The binder covers a largely nonpolar patch of β-strands on an OmpA-like domain-containing protein from Pseudomonadota, together with the neighbouring loops and a few charged residues at the rim. It is a nanobody, numbered here sequentially along its chain, as is the target, rather than by an antibody scheme.

Target: MVLIGFTDAQGARAANVTLSQQRAQIIADELRRRGVQVQSVMGLGPDLPVTSNDTEEGRDKNRRVEVWLRQRL

Starting nanobody: QVQLQESGGGLVQAGDSLRLSCTTSGSTSSIFLTGWFRQAPGEEREFGASITSRGSTNYADSVKGRFTISRDNAKNTVYLQMNSLKAEDTAVYYCAAFLRGSGGSGFSLFYWGQGTQVTVSS

Predicted starting complex, target first:
């Protein structure tokens, strides 16, 4: 699996990319400690929002870590 | 189904440049993110660079300023221009394509390429 971290659009982009990377890394470290194979981690900051950043509800949904699975044939 | 093919790897000297290509085929219209990752022996697969379908780019700190990711949609190809190569850039470089499924339920899926070797001698 690959973990991808995200933020909402508040604050500086560079800081958000760093924060999203760190959040994903914390989860990856815990999964690896439990024997789950995590192949890689990345942070995309405020990129690729799942909903509007104009409301707190939307910002909360955008503050996330996504699990991506390797596609089997 | 998506297939990825990397090319452009090789043996070069420190300070040289290389351009890697990742050509995608199959159901390419659902690709929303393409990335380059690298893996040295005994190491984790490390993020290098990514480009979104909207053209936004991100780079790992270790390659920022030296590597440039770009895309040619007409050719279904993502490039990684690697300048000022160092011995620590030696790795197998993997392209990855990330697809967003319809409906938004369950897990999102991605594909690895087979990898292309880059070796930088000092």
């Amino acid at each position: 699996m690959v973990l991808i971290g995200f933020t909402d659009a508040q604050g500086a982009r560079a800081a958000n990319v760093t924060l999203s990377q760190q959040r994903a890394q914390i989860i990856a470290d815990e999964l690896r400690r439990r024997g789950v194979q995590v192949q890689s981690v990345m942070g995309l900051g405020p990129d690729l929002p799942v909903t509007s950043n104009d409301t707190e509800e939307g910002r909360d949904k955008n503050r996330r870590v996504e699990v991506w699975l390797r596609q089997r044939l | 189904q998506v297939q990825l093919q990397e090319s452009g790897g090789g043996l070069v000297q420190a300070g040289d440049s290389l351009r890697l290509s990742c050509t995608t085929s199959g159901s390419t219209s659902s690709i929303f993110l393409t990335g380059w990752f690298r893996q040295a022996p005994g190491e984790e697969r490390e993020f290098g660079a990514s480009i979104t379908s909207r053209g936004s780019t991100n780079y790992a700190d270790s390659v920022k300023g030296r590597f440039t990711i770009s895309r040619d949609n007409a050719k279904n190809t993502v490039y990684l221009q690697m300048n000022s190569l160092k011995a620590e850039d030696t790795a197998v470089y993997y392209c990855a394509a990330f697809l967003r499924g319809s409906g938004g339920s369950g897990f999102s899926l991605f594909y690895w390429g087979q990898g292309t070797q880059v070796t930088v001698s000092s």

All structures and binding effects described here are computed, not measured. Each variant is built on the incumbent, the best design so far, and compared with it. Residues belong to the nanobody unless marked as the target's.

## Variant 1

Problem: What does T52S, which removes a methyl group in CDR2, do?

Solution: Predicted binding is essentially unchanged, and the incumbent stays. Serine rests against target L48 as threonine does, so the methyl appears dispensable. The loss of a hydrogen bond from S56 to target R13 has no evident cost.

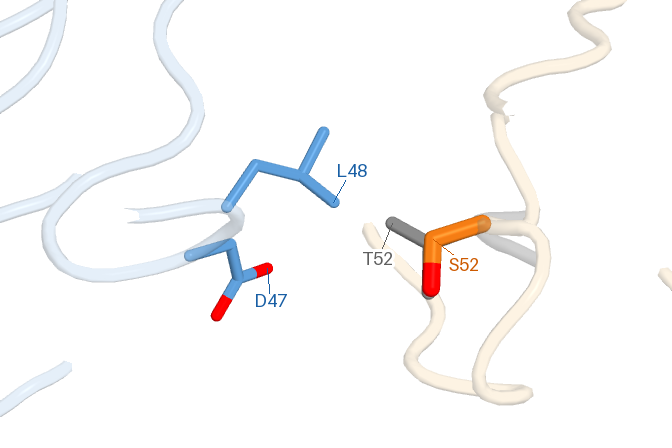
T52S near target D47 and L48, with the old side chain gray, the new one orange and target residues blue. Throughout, dashed lines are the polar contacts of just the one model drawn; the text goes by what most predictions agree on, which may be fewer bonds.

## Variant 2

Problem: How does S50Y+S108R+Y111N, spanning CDR2 and CDR3, fare?

Solution: It is expected to enhance affinity greatly and becomes the incumbent. Where serine hardly reaches, Y50 lies against target M42 and L44 and hydrogen-bonds to target D47. R108 keeps the backbone pairing with target L69 and adds a salt bridge to target E66. N111 retains contact with target Q71 and gains a hydrogen bond to target R70. Any of these could outweigh the hydrogen bonds lost at S56 and N58, but this variant cannot divide the credit.

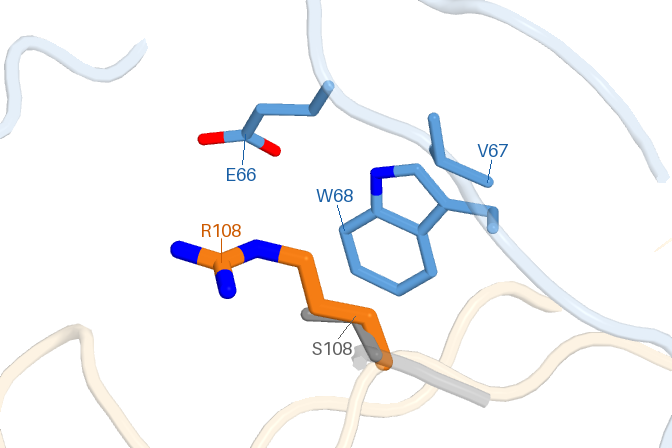
S108R beside target E66, V67 and W68.

## Variant 3

Problem: What happens when N111Y restores the original CDR3 tyrosine?

Solution: Predicted binding is reduced, so N111 stays. Tyrosine touches target Q71 and L73 but gives up the hydrogen bond to target R70, and nanobody V2 loses its backbone bond to target Q71. These polar links seem worth more than the ring's extra contact.

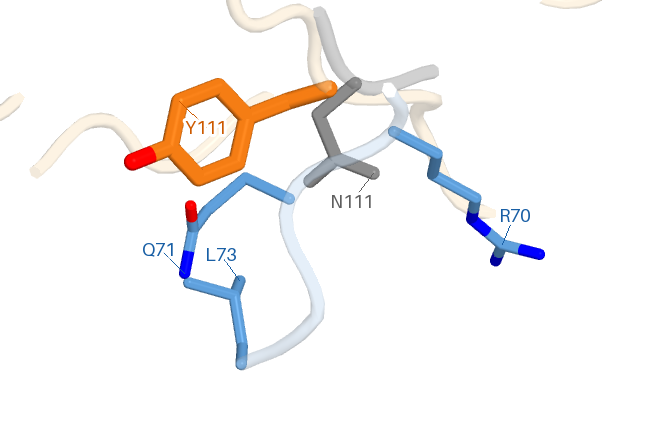
N111Y with target R70, Q71 and L73.

## Variant 4

Problem: What follows from L33K, which places a charge in CDR1?

Solution: The variant is far inferior by the score and is dropped. Leucine sits on target M42 and L44, whereas lysine only grazes this nonpolar patch. The pose shifts, and Y50, T52 and R54 lose packing contacts. A likely cause is the cost of drawing a charged group out of water without a partner.

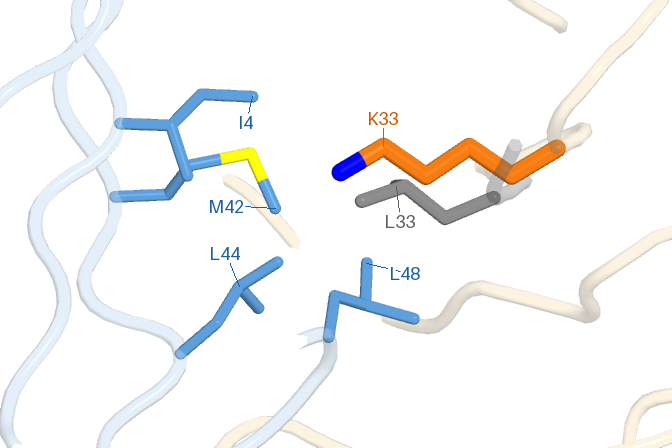
L33K among target I4, M42, L44 and L48.

## Variant 5

Problem: How does R108K, exchanging one cation for another in CDR3, compare?

Solution: Predicted affinity holds steady, and R108 remains. Lysine preserves the salt bridge to target E66, the packing on target W68 and the backbone pairing with target L69. Either long, positive side chain apparently serves.

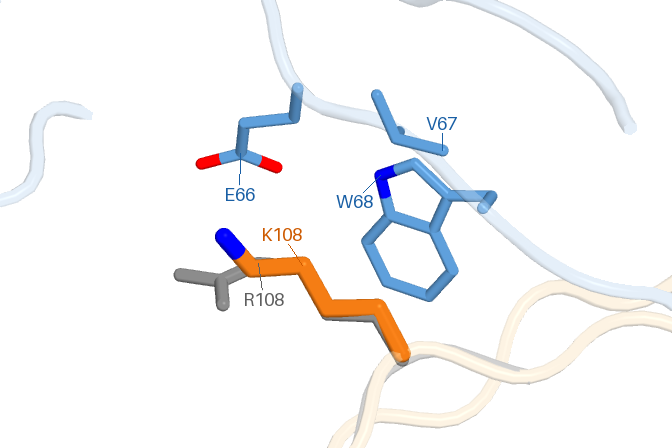
R108K beside target E66, V67 and W68.

## Variant 6

Problem: What is the effect of F32Y+L33D+L99F, in CDR1 and CDR3?

Solution: It is expected to reduce affinity sharply and is discarded. The nanobody adopts a different pose. F32 had rested on target F6, L48 and W68, and L33 on target M42 and L44; neither replacement holds a stable contact. F99 reaches target Q71. Aspartate on a nonpolar patch is a plausible culprit, though the substitutions are not separated here.

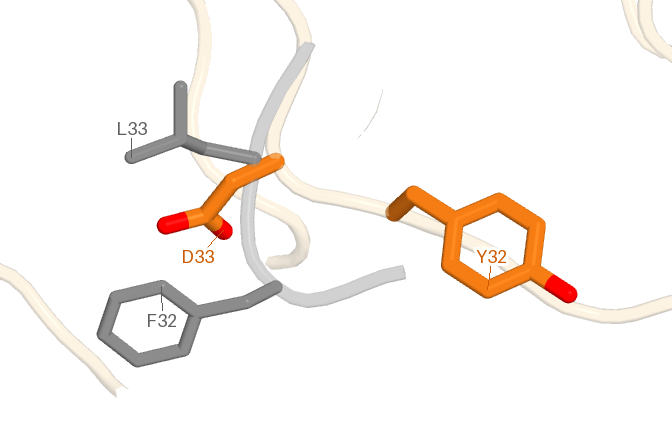
F32Y+L33D, with the old binder laid onto the new pose and no target residue close enough to draw.

## Variant 7

Problem: Where does Y50R+T57I+F98D, in CDR2 and CDR3, lead?

Solution: Predicted binding is greatly reduced, and the incumbent stands. The complex cannot be modelled reliably, so only the old contacts offer clues. Y50 covers target M42 and L44, F98 covers target V2, I4, M42 and W68, and T57 bonds to target R13 through the backbone. Replacing both rings with charges probably disrupts the hydrophobic centre.

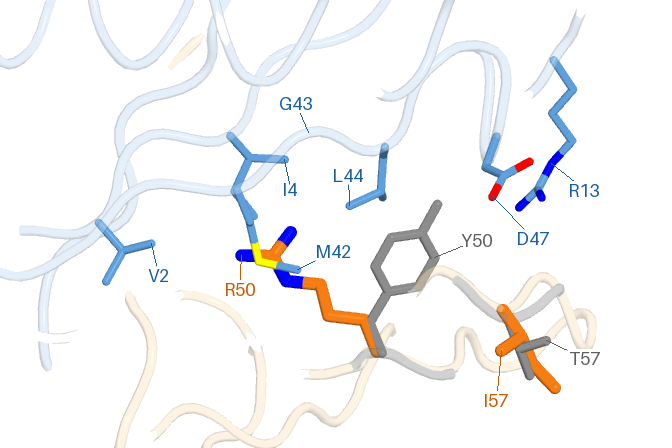
Y50R+T57I laid onto the earlier design's pose, with target residues including R13, M42, L44 and D47.

## Variant 8

Problem: What comes of adding a methyl group to CDR2 with S56T?

Solution: The two designs are about level by the score, so S56 stays. Serine only skims target R13 and D47, while threonine hydrogen-bonds to the latter. A bond at the rim may gain little because water is an equally good partner.

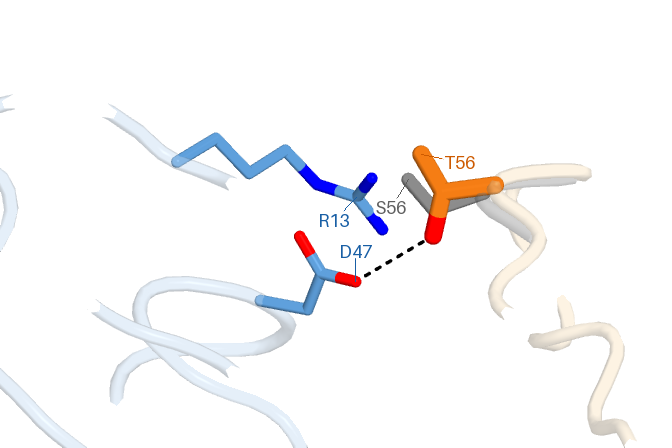
S56T near target R13 and D47.

## Variant 9

Problem: How does R54G+F98M+N111Y, altering CDR2 and CDR3, perform?

Solution: A large drop in affinity is predicted, and the variant is set aside. No dependable pose emerges. The substitutions remove an arginine lying on target L48, the central ring at 98 and the asparagine bonded to target R70. N111Y alone does less harm, which suggests that at least one of the others adds to the loss.

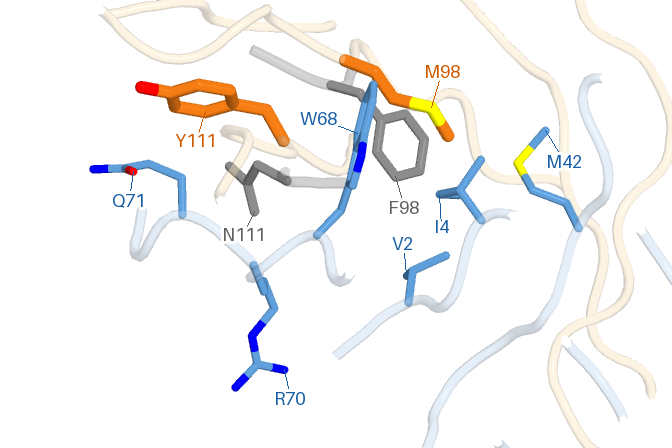
F98M+N111Y with target V2, I4, M42, W68, R70 and Q71.

## Variant 10

Problem: What does F110W, enlarging a CDR3 ring, do?

Solution: It is expected to reduce affinity, and F110 is kept. Phenylalanine nestles among target M1, V2, W68, L69 and R70. Tryptophan preserves the backbone pairing and adds a hydrogen bond to the backbone of target W68, but trades target M1 for Q39. R45 also loses its bond to target S40, and W112 its contact with target V2. The larger ring may be crowding its neighbours.

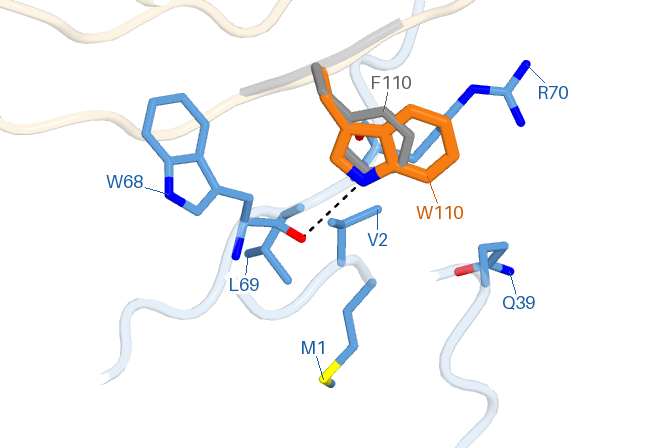
F110W among target M1, V2, Q39, W68, L69 and R70.

## Variant 11

Problem: What results when T57V swaps a hydroxyl for a methyl in CDR2?

Solution: Predicted binding is much the same, and T57 remains. The hydrogen bond to target R13 involves the backbone and survives with valine, which would explain the indifference.

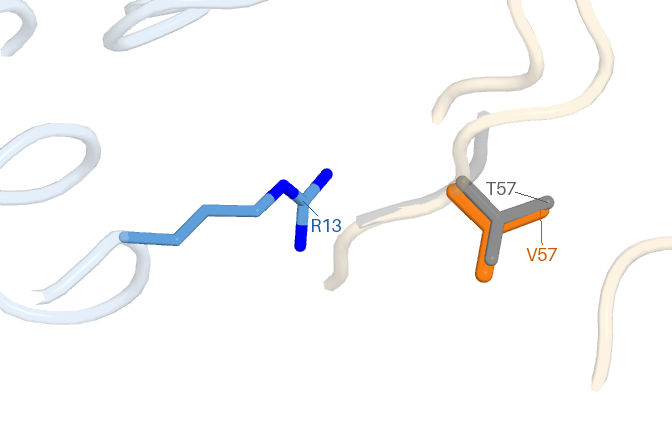
T57V near target R13.

## Variant 12

Problem: How does F32L, aromatic to aliphatic in CDR1, turn out?

Solution: Predicted binding is improved, making this the incumbent. Leucine itself does less, leaving target F6 and only brushing target L48 and W68. The gain may come from the surroundings: L33 now reaches target L48, Y50 hydrogen-bonds to target R13, and Q1 meets target L73. R100 loses its salt bridge to target E66 but also escapes the like charge of target R64.

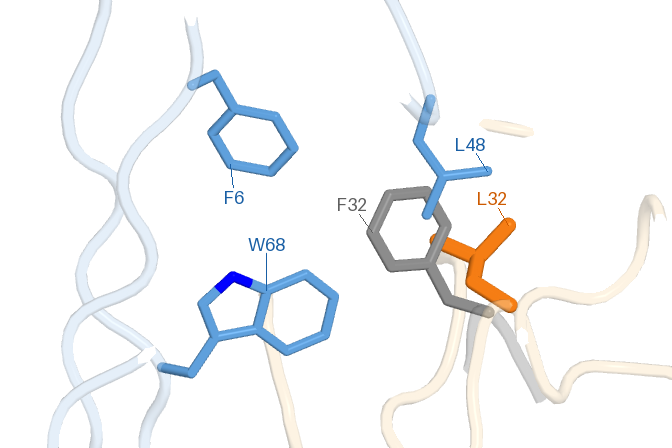
F32L with target F6, L48 and W68.

## Variant 13

Problem: What do the CDR2 and CDR3 substitutions Y50F+T57I+F110I produce?

Solution: This variant is much inferior by the score and goes no further. F50 still lies on target M42 and L44 but, lacking a hydroxyl, loses the hydrogen bonds to target R13, D47 and L44. I110 keeps the backbone pairing yet no longer touches target M1 or R70. I57 retains its bond to target R13, so suspicion falls on positions 50 and 110, without singling out either.

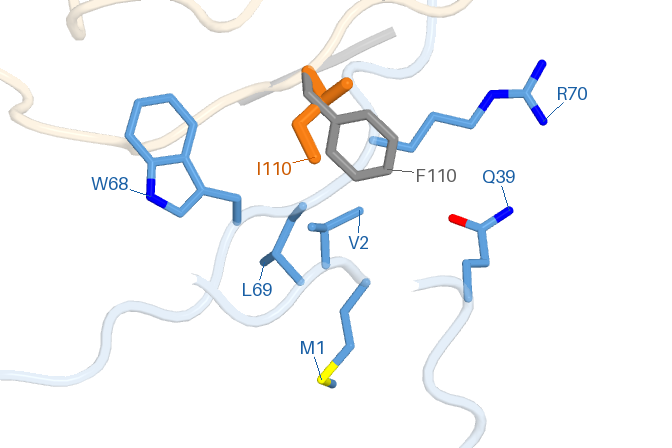
F110I among target M1, V2, Q39, W68, L69 and R70.

## Variant 14

Problem: What happens when L33W puts a large ring into CDR1?

Solution: It is expected to enhance affinity and takes over as incumbent. Leucine touches target M42, L44 and L48; tryptophan keeps the last and reaches target I4. Nearby, F47 gains target L44, and Y50 gains target L48 while losing target M42 and its bond to target R13. Considering the lysine result too, this site appears to reward nonpolar bulk.

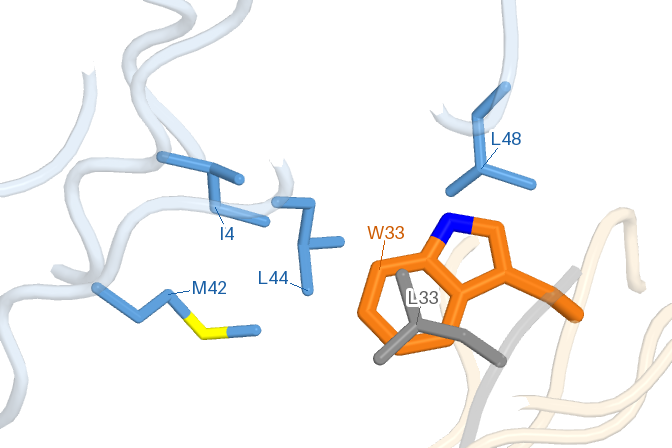
L33W among target I4, M42, L44 and L48.

## Variant 15

Problem: How does F110Q, a polar substitution in CDR3, compare?

Solution: Predicted binding is reduced, so phenylalanine stays. Like tryptophan, glutamine bonds to the backbone of target W68 and loses target M1. W112 also loses its backbone bond to target R70. Phenylalanine's particular fit seems to matter more than an added hydrogen bond.

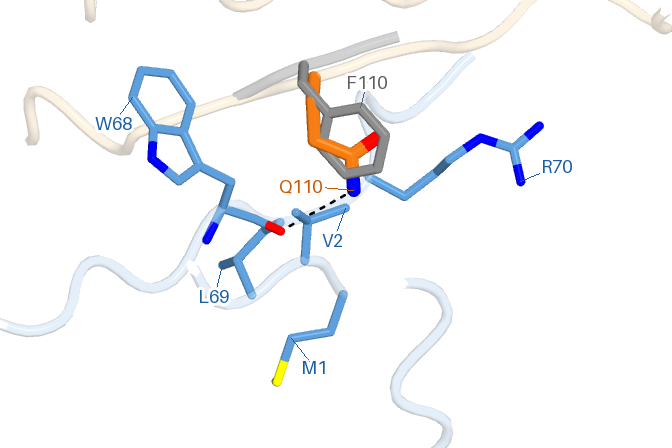
F110Q among target M1, V2, W68, L69 and R70.

## Variant 16

Problem: What is the outcome of L32D+Y50P+R108K, which touches all three CDRs?

Solution: Predicted affinity falls steeply, and the incumbent is retained. D32 makes no lasting contact, though leucine made little. P50 forfeits tyrosine's packing on target L44 and L48 and its hydrogen bond to target D47, and proline may distort the strand. K108 here lacks the salt bridge to target E66. Since R108K alone was neutral earlier, the other two are likelier causes.

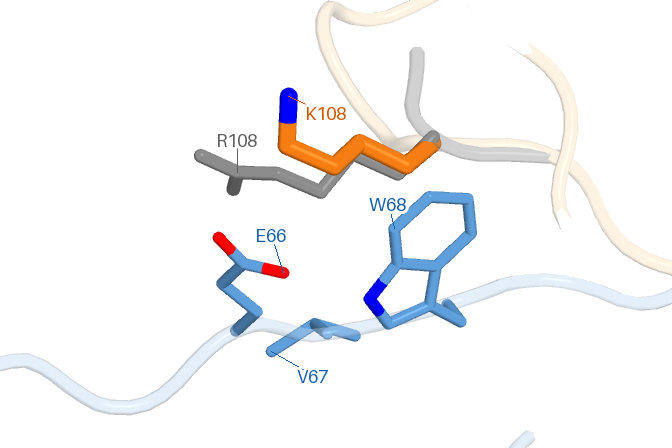
R108K beside target E66, V67 and W68.

## Variant 17

Problem: What does L99F, in CDR3, do by itself?

Solution: It is expected to reduce affinity greatly and is not kept. Leucine scarcely meets target W68 and Q71, while phenylalanine settles against target Q71. Elsewhere, F47, Y50 and N58 lose contacts as W33 and F37 gain some. These exchanges do not readily explain so large a loss. L99F may also have contributed to the result of variant 6.

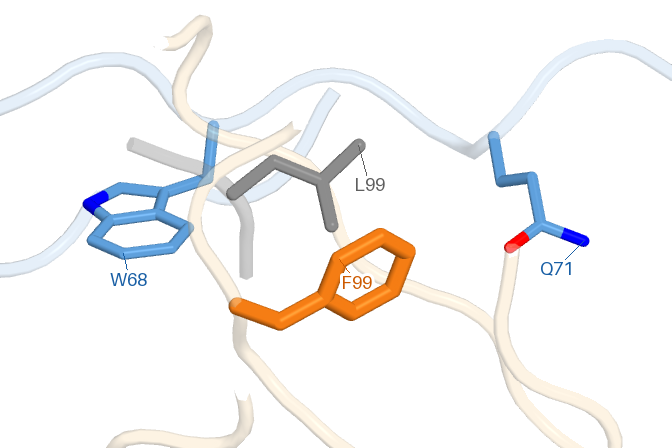
L99F near target W68 and Q71.

## What the target wants

The best design is variant 14, carrying F32L+L33W+S50Y+S108R+Y111N. Its predicted binding is greatly improved over the start, and its interface is modelled with confidence.

Final nanobody: QVQLQESGGGLVQAGDSLRLSCTTSGSTSSILWTGWFRQAPGEEREFGAYITSRGSTNYADSVKGRFTISRDNAKNTVYLQMNSLKAEDTAVYYCAAFLRGSGGSGFRLFNWGQGTQVTVSS

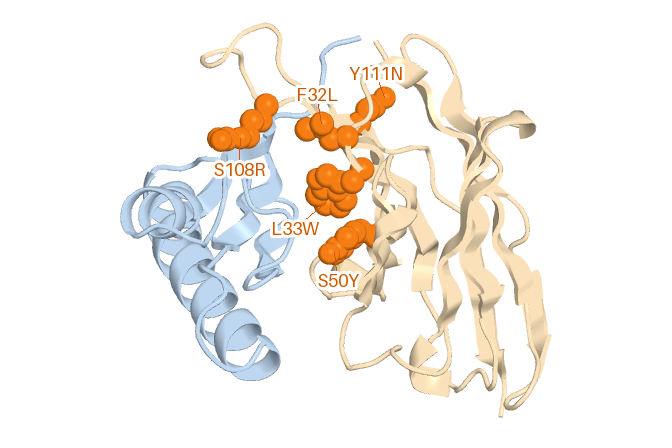
The final complex, target pale blue and binder pale orange, with side chains that differ from the start as orange spheres.

The predictions favor large, uncharged side chains over the target's nonpolar patch: W33 on target I4 and L48, F98 on target I4 and W68, and Y50 on target L44 and L48, with a hydrogen bond to target D47. The evidence for 50 and 98 comes only from combined substitutions. Framework F37, F47 and W112, never varied, extend this cover.

Along the target's last strand, they favor backbone pairing with target L69 and Q71, arginine or lysine at 108 facing target E66, phenylalanine at 110, and asparagine at 111 bonded to target R70. Leucine is preferred to phenylalanine at both 32 and 99, while 52, 56 and 57 tolerate conservative changes.

The modelled results argue against placing charges on the nonpolar patch, enlarging lightly engaged residues merely to gain contact, and trading the fit of F110 for another hydrogen bond.